Redesigning a minibinder against phosphopantothenoylcysteine decarboxylase

Target, phosphopantothenoylcysteine decarboxylase from Neoptera: MTKRNILIGCTGSVATIKLPLLIQRLRDSNPNLNIKIIVTEHAQHFFATSDIPANVAIYRDADEWSSWSGRGDPVLHIELGKWADLMVLAPLDANSLAKMAQGLCDNLLLCTARAWDFGKPLLFAPAMNTRMWEHPVTGPQIETLVSWGCREIPCVAKTLMCGDTGLGAMAEVDTIVQQVLGCLGEMESRMV

Starting binder: QDESEESDDNRLLLEIAKRAAERFYEAIEEHGGDDDDDYEDYADILEELEDMIEELEEEMEAQQ

Computed backbone of the complex, before any changes:
């Protein structure tokens, strides 16, 4: 059984509420996973540190600055990218999608993505309100990521309290888990 | 997967969502209605969290 290092990136969407469940379901499905989390500034407000297992490290923008304390210290976003066998961005909000598609990297998560080795899987689960999803720019930005080899985990429709139904909600946790495990299975087949 | 596991998932999510909503509500109250752009988005986020909470509560009620 090969132990695999999963890097989860969370951005500023309400769907980040589901992060503890995602971690739980990944570990229940494969107990040989090592998990680390990168959160953006806005994402960190959706959960308490106590919601995350103590042995799952959480990294924030401030950690990049504080991790450099002298000569020979590693660059955090490079070390996280080297550590990870697979990265999954869940949720990937509209702002972060746009920045990624343009090659901008102004926070820890985006720097990690900008330096990513595309020989390894990068999965992303978009999450944004329906009007942003339907905006003409969204499709081309997703296509840009896919053209690099990123794998889209398609968003789903949700019915709002007003009765309106529209796409843009993050994929179900079990769908994300199945996509991650599928990629890991493909990687094991290719390593022979 | 039995209905007990789905109900436990919804309870977990509901607990987290309610705590998040409380944190955003408190942040808005501490801000005092200032026009700081960083806090204007919190009201929209709180509304979305409240919608999610209601959706979860309806799902849990339907499972009874």

Every structure and outcome here comes from computational prediction, not from an assay.

Candidate 1. Q: In the starting binder, Leu12 rests on target Leu21, and Leu49 on target Val14, Ile17 and Phe46. Is the variant with Leu12→Tyr and Leu49→Phe predicted to be a stronger or weaker binder? A: Far weaker, so the starting design remains the running best. The variant cannot be placed reliably on the target. Aromatic rings may be too bulky where these leucines fit, though either replacement could be responsible.

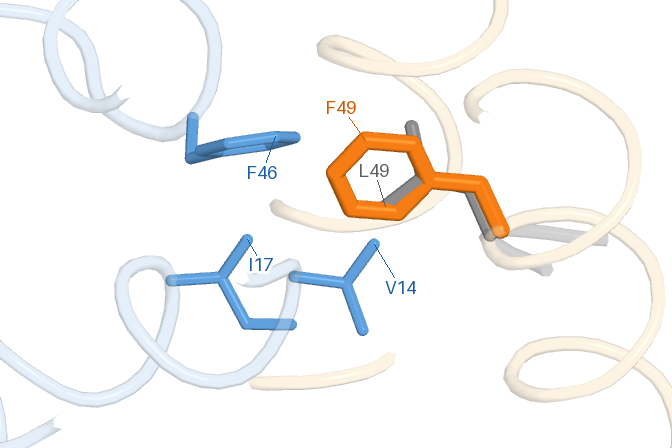
Binder Leu49→Phe near target Val14, Ile17 and Phe46, with the old side chain gray, the new one orange and target residues blue. Each close-up shows one of several predicted models, with close polar atoms joined by dashes; a bond that most other predictions lack is treated as absent in the text.

Candidate 2. Q: Binder Arg23 hydrogen-bonds to the backbone of target His45, while binder Asp51 grazes target Met161. Do Arg23→Val and Asp51→Glu do anything to predicted binding? A: Not really, and neither is kept. Val23 only brushes His45, and Glu51 finds no lasting partner. The arginine's hydrogen bond appears dispensable.

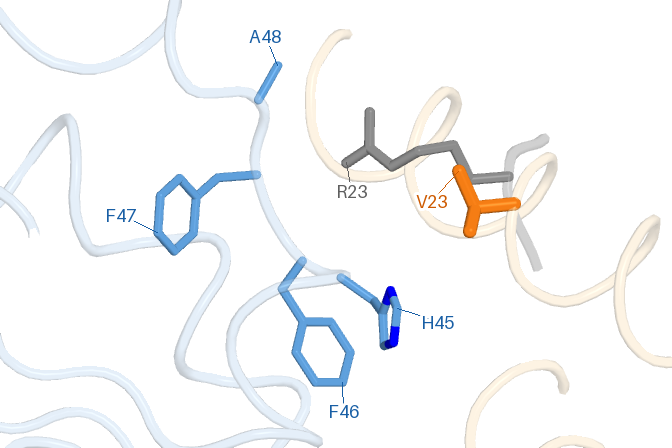
Binder Arg23→Val beside target His45, Phe46, Phe47 and Ala48.

Candidate 3. Q: On the binder's first helix, Asp9 touches target Leu21 and forms a salt bridge with target Arg25, while Ile16 sits against target Ile17, Pro20 and Asp51. True or false: Asp9→Gly with Ile16→Trp weakens predicted binding. A: True, and both are dropped. Gly9 holds no contact, and Trp16 lies on Pro20 and Leu21. Elsewhere, binder Arg23 settles against target His45 and binder Asp41 and Tyr42 reach target His42, but binder Glu48 leaves target Val14. The large ring may shift the binder, and the lost salt bridge may add to the cost.

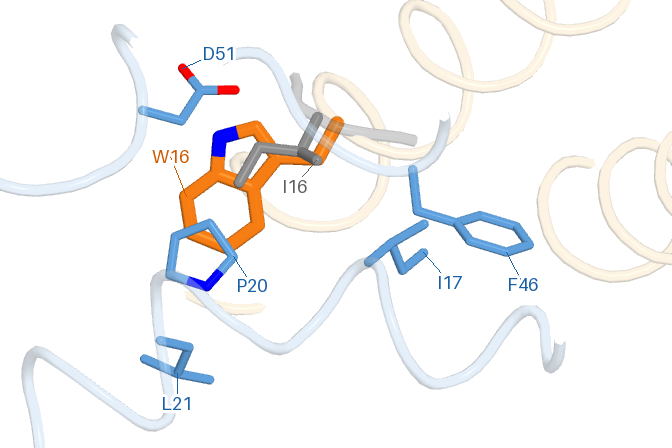
Binder Ile16→Trp among target Ile17, Pro20, Leu21, Phe46 and Asp51.

Candidate 4. Q: Binder Arg23 bonds to the backbone of target His45, and binder Glu55 forms a salt bridge with target Lys158. Before Arg23→His and Glu55→Trp go on an order sheet, are they expected to hurt binding? A: No, they are essentially neutral, and the running best stands. His23 lies against His45 and hydrogen-bonds to it, Trp55 has no stable contact, and binder Leu49 loses target Phe46. Either the gains offset the losses, or the salt bridge contributes little.

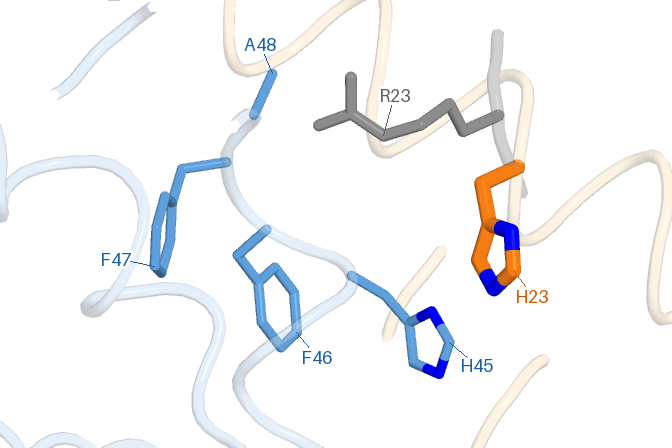
Binder Arg23→His beside target His45, Phe46, Phe47 and Ala48.

Candidate 5. Q: Binder Glu48, on the second helix, leans on target Val14, and binder Arg23 still bonds to target His45. Could Arg23→Leu with Glu48→Ala boost predicted binding? A: No, it likely reduces binding sharply, and the pair is discarded. No dependable bound arrangement emerges. Since position 23 has tolerated other residues, suspicion falls on alanine being too short to cover Val14, but that replacement is not tested alone.

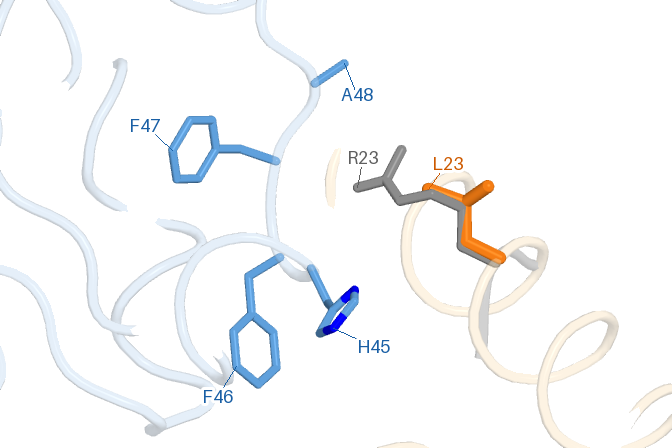
Binder Arg23→Leu, laid onto the earlier design's pose, near target His45, Phe46, Phe47 and Ala48.

Candidate 6. Q: Binder Met52 lies against target Val14 and Ile17, while binder Arg23 holds the backbone of target His45. Is the variant with Arg23→Thr and Met52→Thr predicted to bind more strongly or more weakly than the running best? A: More strongly, and it becomes the running best. Thr23 rests on His45, while Thr52 only skims target Val14, Ile17 and Lys158. Shorter side chains may let the helices seat more comfortably, but the contacts do not clearly explain the gain or show which replacement supplies it.

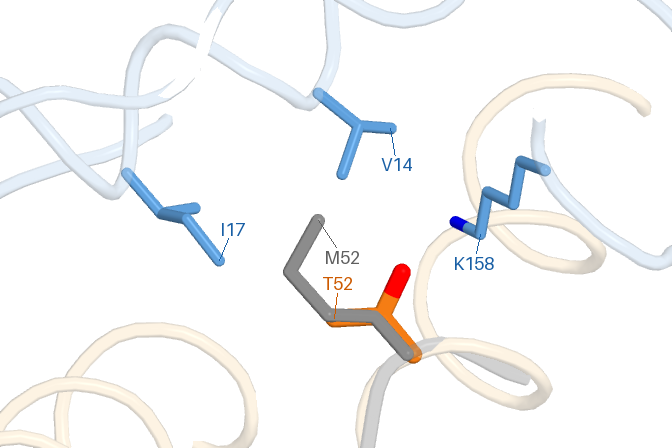
Binder Met52→Thr near target Val14, Ile17 and Lys158.

Candidate 7. Q: Binder Glu15 has no regular partner on the target, whereas binder Phe24 meets target His45 and Phe46. Do Glu15→Arg and Phe24→Trp change computed binding at all? A: Not appreciably, so neither is carried forward. Trp24 keeps both contacts and adds target His42, Arg15 grazes target Asp51, and binder Arg19 picks up target Ala48. Touching more of the target does not necessarily improve the prediction.

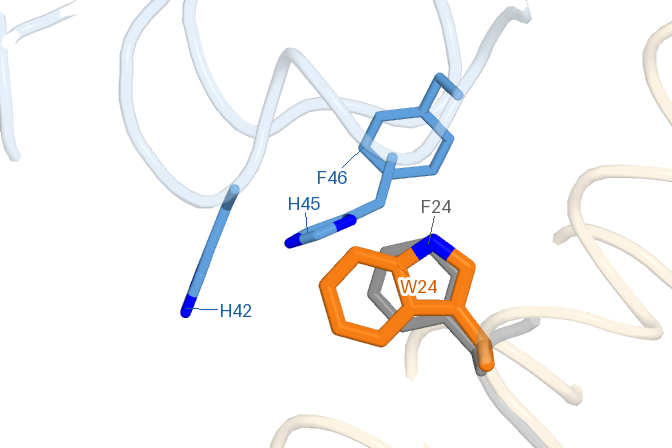
Binder Phe24→Trp beside target His42, His45 and Phe46.

Candidate 8. Q: Binder Leu13 now contacts target Ile17 and Lys18, and binder Ala20 sits against target Phe46. True or false: Leu13→Ile with Ala20→Ile makes a weaker predicted binder. A: True, much weaker, and the running best is unchanged. Ile13 keeps its partners and adds target Leu21. Ile20 still meets Phe46, but binder Leu49 loses that ring. A branched side chain at position 20 may crowd Phe46, although the altered shape at 13 could also matter.

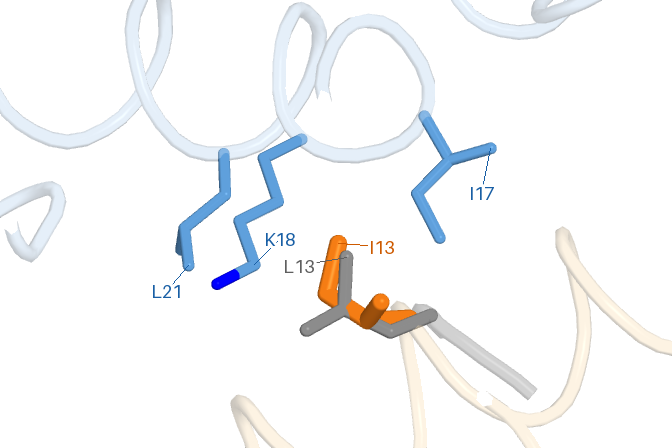
Binder Leu13→Ile near target Ile17, Lys18 and Leu21.

Candidate 9. Q: Binder Thr23 rests on target His45, and binder Asp51 has no consistent contact. Before anyone orders Thr23→Lys with Asp51→Glu, does modelled binding suffer? A: No, it is essentially unchanged, and the pair is not kept. Lys23 lightly brushes target Gln44, His45 and Phe47, while the longer Glu51 reaches target Met161. A small loss and a small gain may cancel, or neither may matter much.

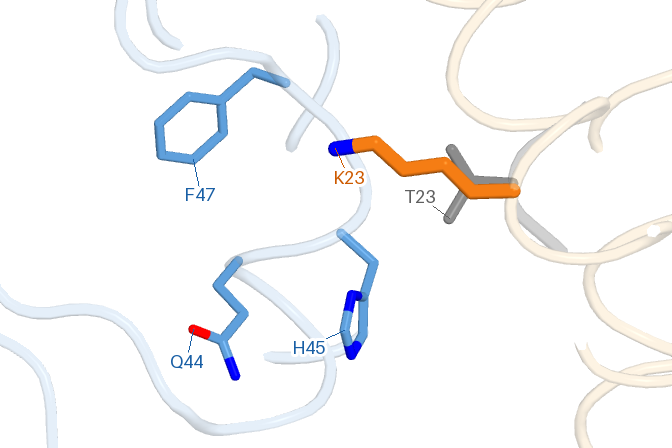
Binder Thr23→Lys beside target Gln44, His45 and Phe47.

Candidate 10. Q: In the binder, Asp9 engages target Leu21 and Arg25, Phe24 covers target His45 and Phe46, Glu48 meets target Val14, and Glu54 meets target Met161. Could Asp9→Glu, Phe24→Ile, Glu48→Ser and Glu54→Asn together raise predicted affinity? A: No, they likely lower it greatly, and all are dropped. Glu9 and Asn54 preserve the old contacts, including the salt bridge to Arg25. However, Ile24 loses Phe46, and Ser48 hardly reaches Val14. Thinner coverage of these two hydrophobic residues is a plausible cause.

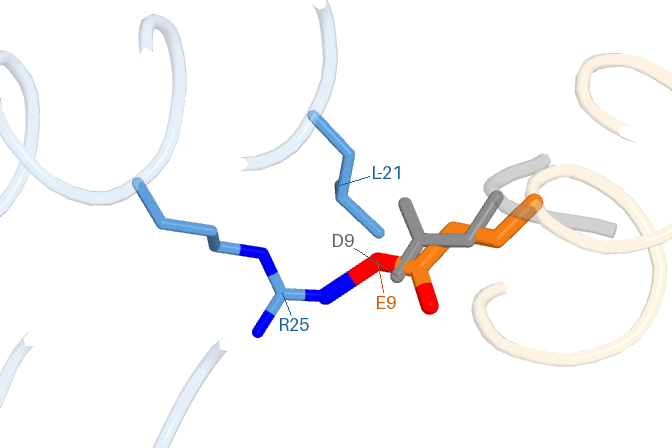
Binder Asp9→Glu near target Leu21 and Arg25.

Candidate 11. Q: Binder Ile16 nestles among target Ile17, Pro20, Phe47 and Asp51. On the binder's second helix, Asp38 grazes target His42, Leu49 touches target Val14 and Phe46, and Glu55 pairs with target Lys158. Do Ile16→Thr, Asp38→Glu, Leu49→Phe and Glu55→Pro give a stronger or weaker predicted binder? A: Far weaker, so the running best stays. The complex is too uncertain to read contacts from. Threonine offers less hydrophobic surface, phenylalanine adds bulk and proline tends to disrupt helices, so several causes are possible.

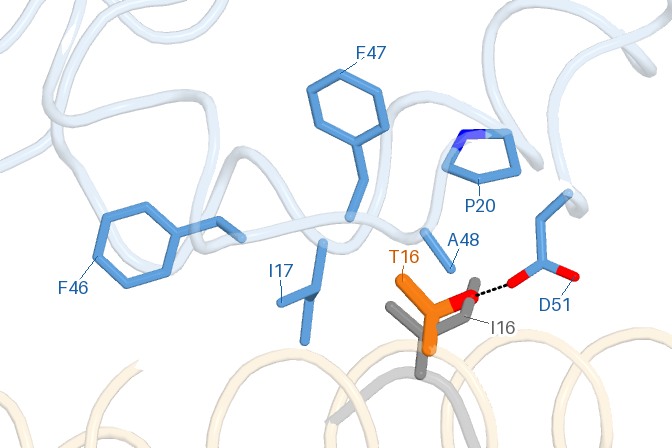
Binder Ile16→Thr among target Ile17, Pro20, Phe46, Phe47, Ala48 and Asp51.

Candidate 12. Q: Binder Glu5, Ala27 and Asp41 make no lasting contact, while Phe24 lies on target His45 and Phe46. Do Glu5→Gln, Phe24→Trp, Ala27→Phe and Asp41→Glu do anything to predicted binding? A: Yes, they strengthen it, giving a new running best. Trp24 spans target His42, His45 and Phe46. There are also light touches from Phe27 to His45, Glu41 to His42, and Gln5 to target Gln24 and Arg25. Trp24 brings no net gain in candidate 7, so the benefit may come from its companions, or from several side chains surrounding the histidines together.

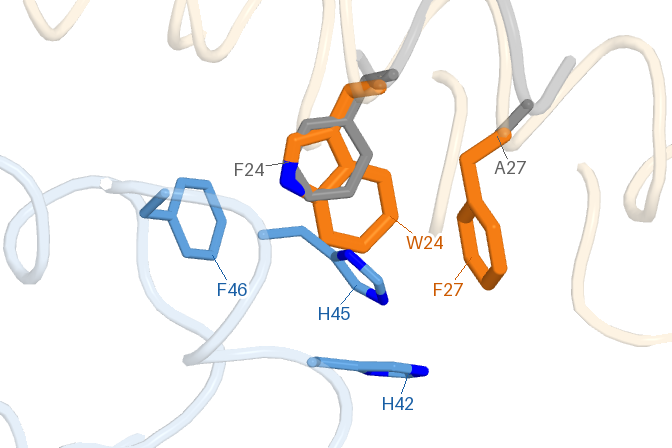
Binder Phe24→Trp and Ala27→Phe beside target His42, His45 and Phe46.

Candidate 13. Q: Neither Ile28, on the binder's first helix, nor Met60, on its second, steadily touches the target. True or false: Ile28→Val with Met60→Ile weakens computed binding. A: False, predicted binding grows stronger, and this candidate becomes the running best. Val28 and Ile60 also stay clear of the target, so contacts do not explain the result. An effect on how the helices sit together is one possibility.

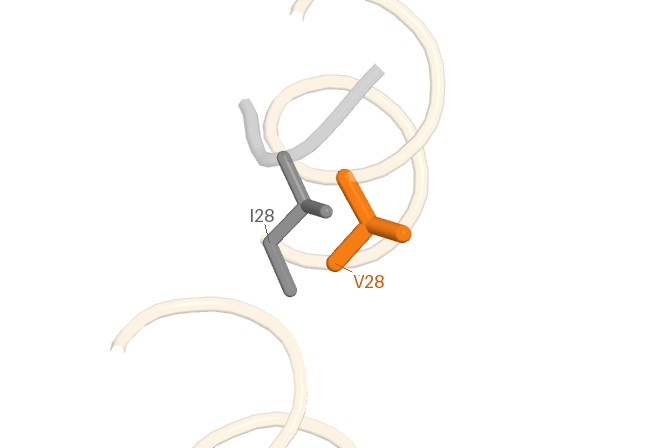
Binder Ile28→Val, with no target residue near enough to draw.

Candidate 14. Q: Binder Asp51 now rests on target Met161, and binder Asp38 lacks a stable partner. Before Asp38→Glu and Asp51→Glu join an order, are they predicted to harm binding? A: No, they are about neutral, and the running best is retained. Glu51 still meets Met161, and Glu38 remains unengaged. Both replacements keep the charge and add one methylene group, which these sites seem to tolerate.

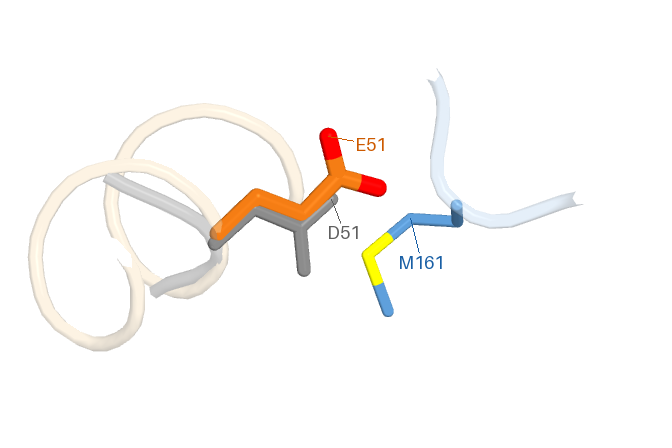
Binder Asp51→Glu near target Met161.

Candidate 15. Q: Binder Glu15 and Glu47 have no persistent contact with the target. Could Glu15→Arg with Glu47→Asp boost predicted affinity? A: No, it likely stays level, and neither is adopted. Arg15 and Asp47 find no steady partners either. Binder Arg19 gains target Ala48, as in candidate 7, again without apparent benefit.

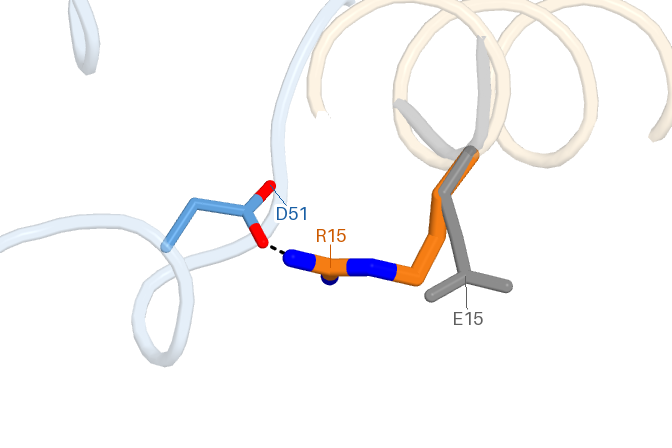
Binder Glu15→Arg, shown with target Asp51.

The best design overall is candidate 13, which is predicted to bind far better than the start and has a confidently modelled interface. It carries Glu5→Gln, Arg23→Thr, Phe24→Trp, Ala27→Phe, Ile28→Val, Asp41→Glu, Met52→Thr and Met60→Ile.

Final binder: QDESQESDDNRLLLEIAKRAAETWYEFVEEHGGDDDDDYEEYADILEELEDTIEELEEEIEAQQ

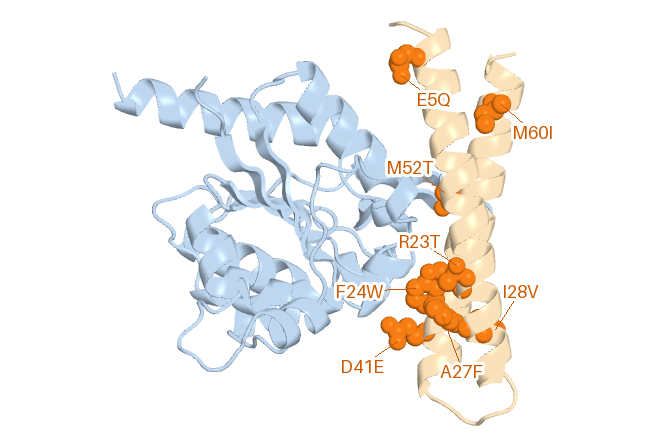
The whole final complex, with the target pale blue, the binder pale orange and side chains that differ from the start as orange spheres.

The predictions favor a binder that covers the target's hydrophobic patch with closely fitting side chains. Binder Ile16 lies on target Ile17, Pro20 and Phe47, binder Ala20, Ile45 and Leu49 gather around target Phe46, and binder Glu48 and Leu49 cover target Val14. At target His42 and His45, the favored combination is aromatic Trp24 and Phe27 with compact Thr23 and acidic Glu41. In the final complex, Trp24 hydrogen-bonds to the His45 backbone, and Glu41 to His42.

Around this patch, binder Asp9, Arg19 and Glu55 pair with the opposite charges of target Arg25, Asp51 and Lys158, though the last pairing appears expendable. Binder position 23 accepts several kinds of side chain, position 51 takes either acid, and position 52 does not need a long hydrophobic one.

The predictions disfavor candidates that add bulk at binder positions 12, 16, 20 or 49, shrink 16 or 48, remove the ring at 24, or put glycine at 9 or proline at 55. Each of these replacements comes with others, so they are best treated as cautions rather than established individual effects.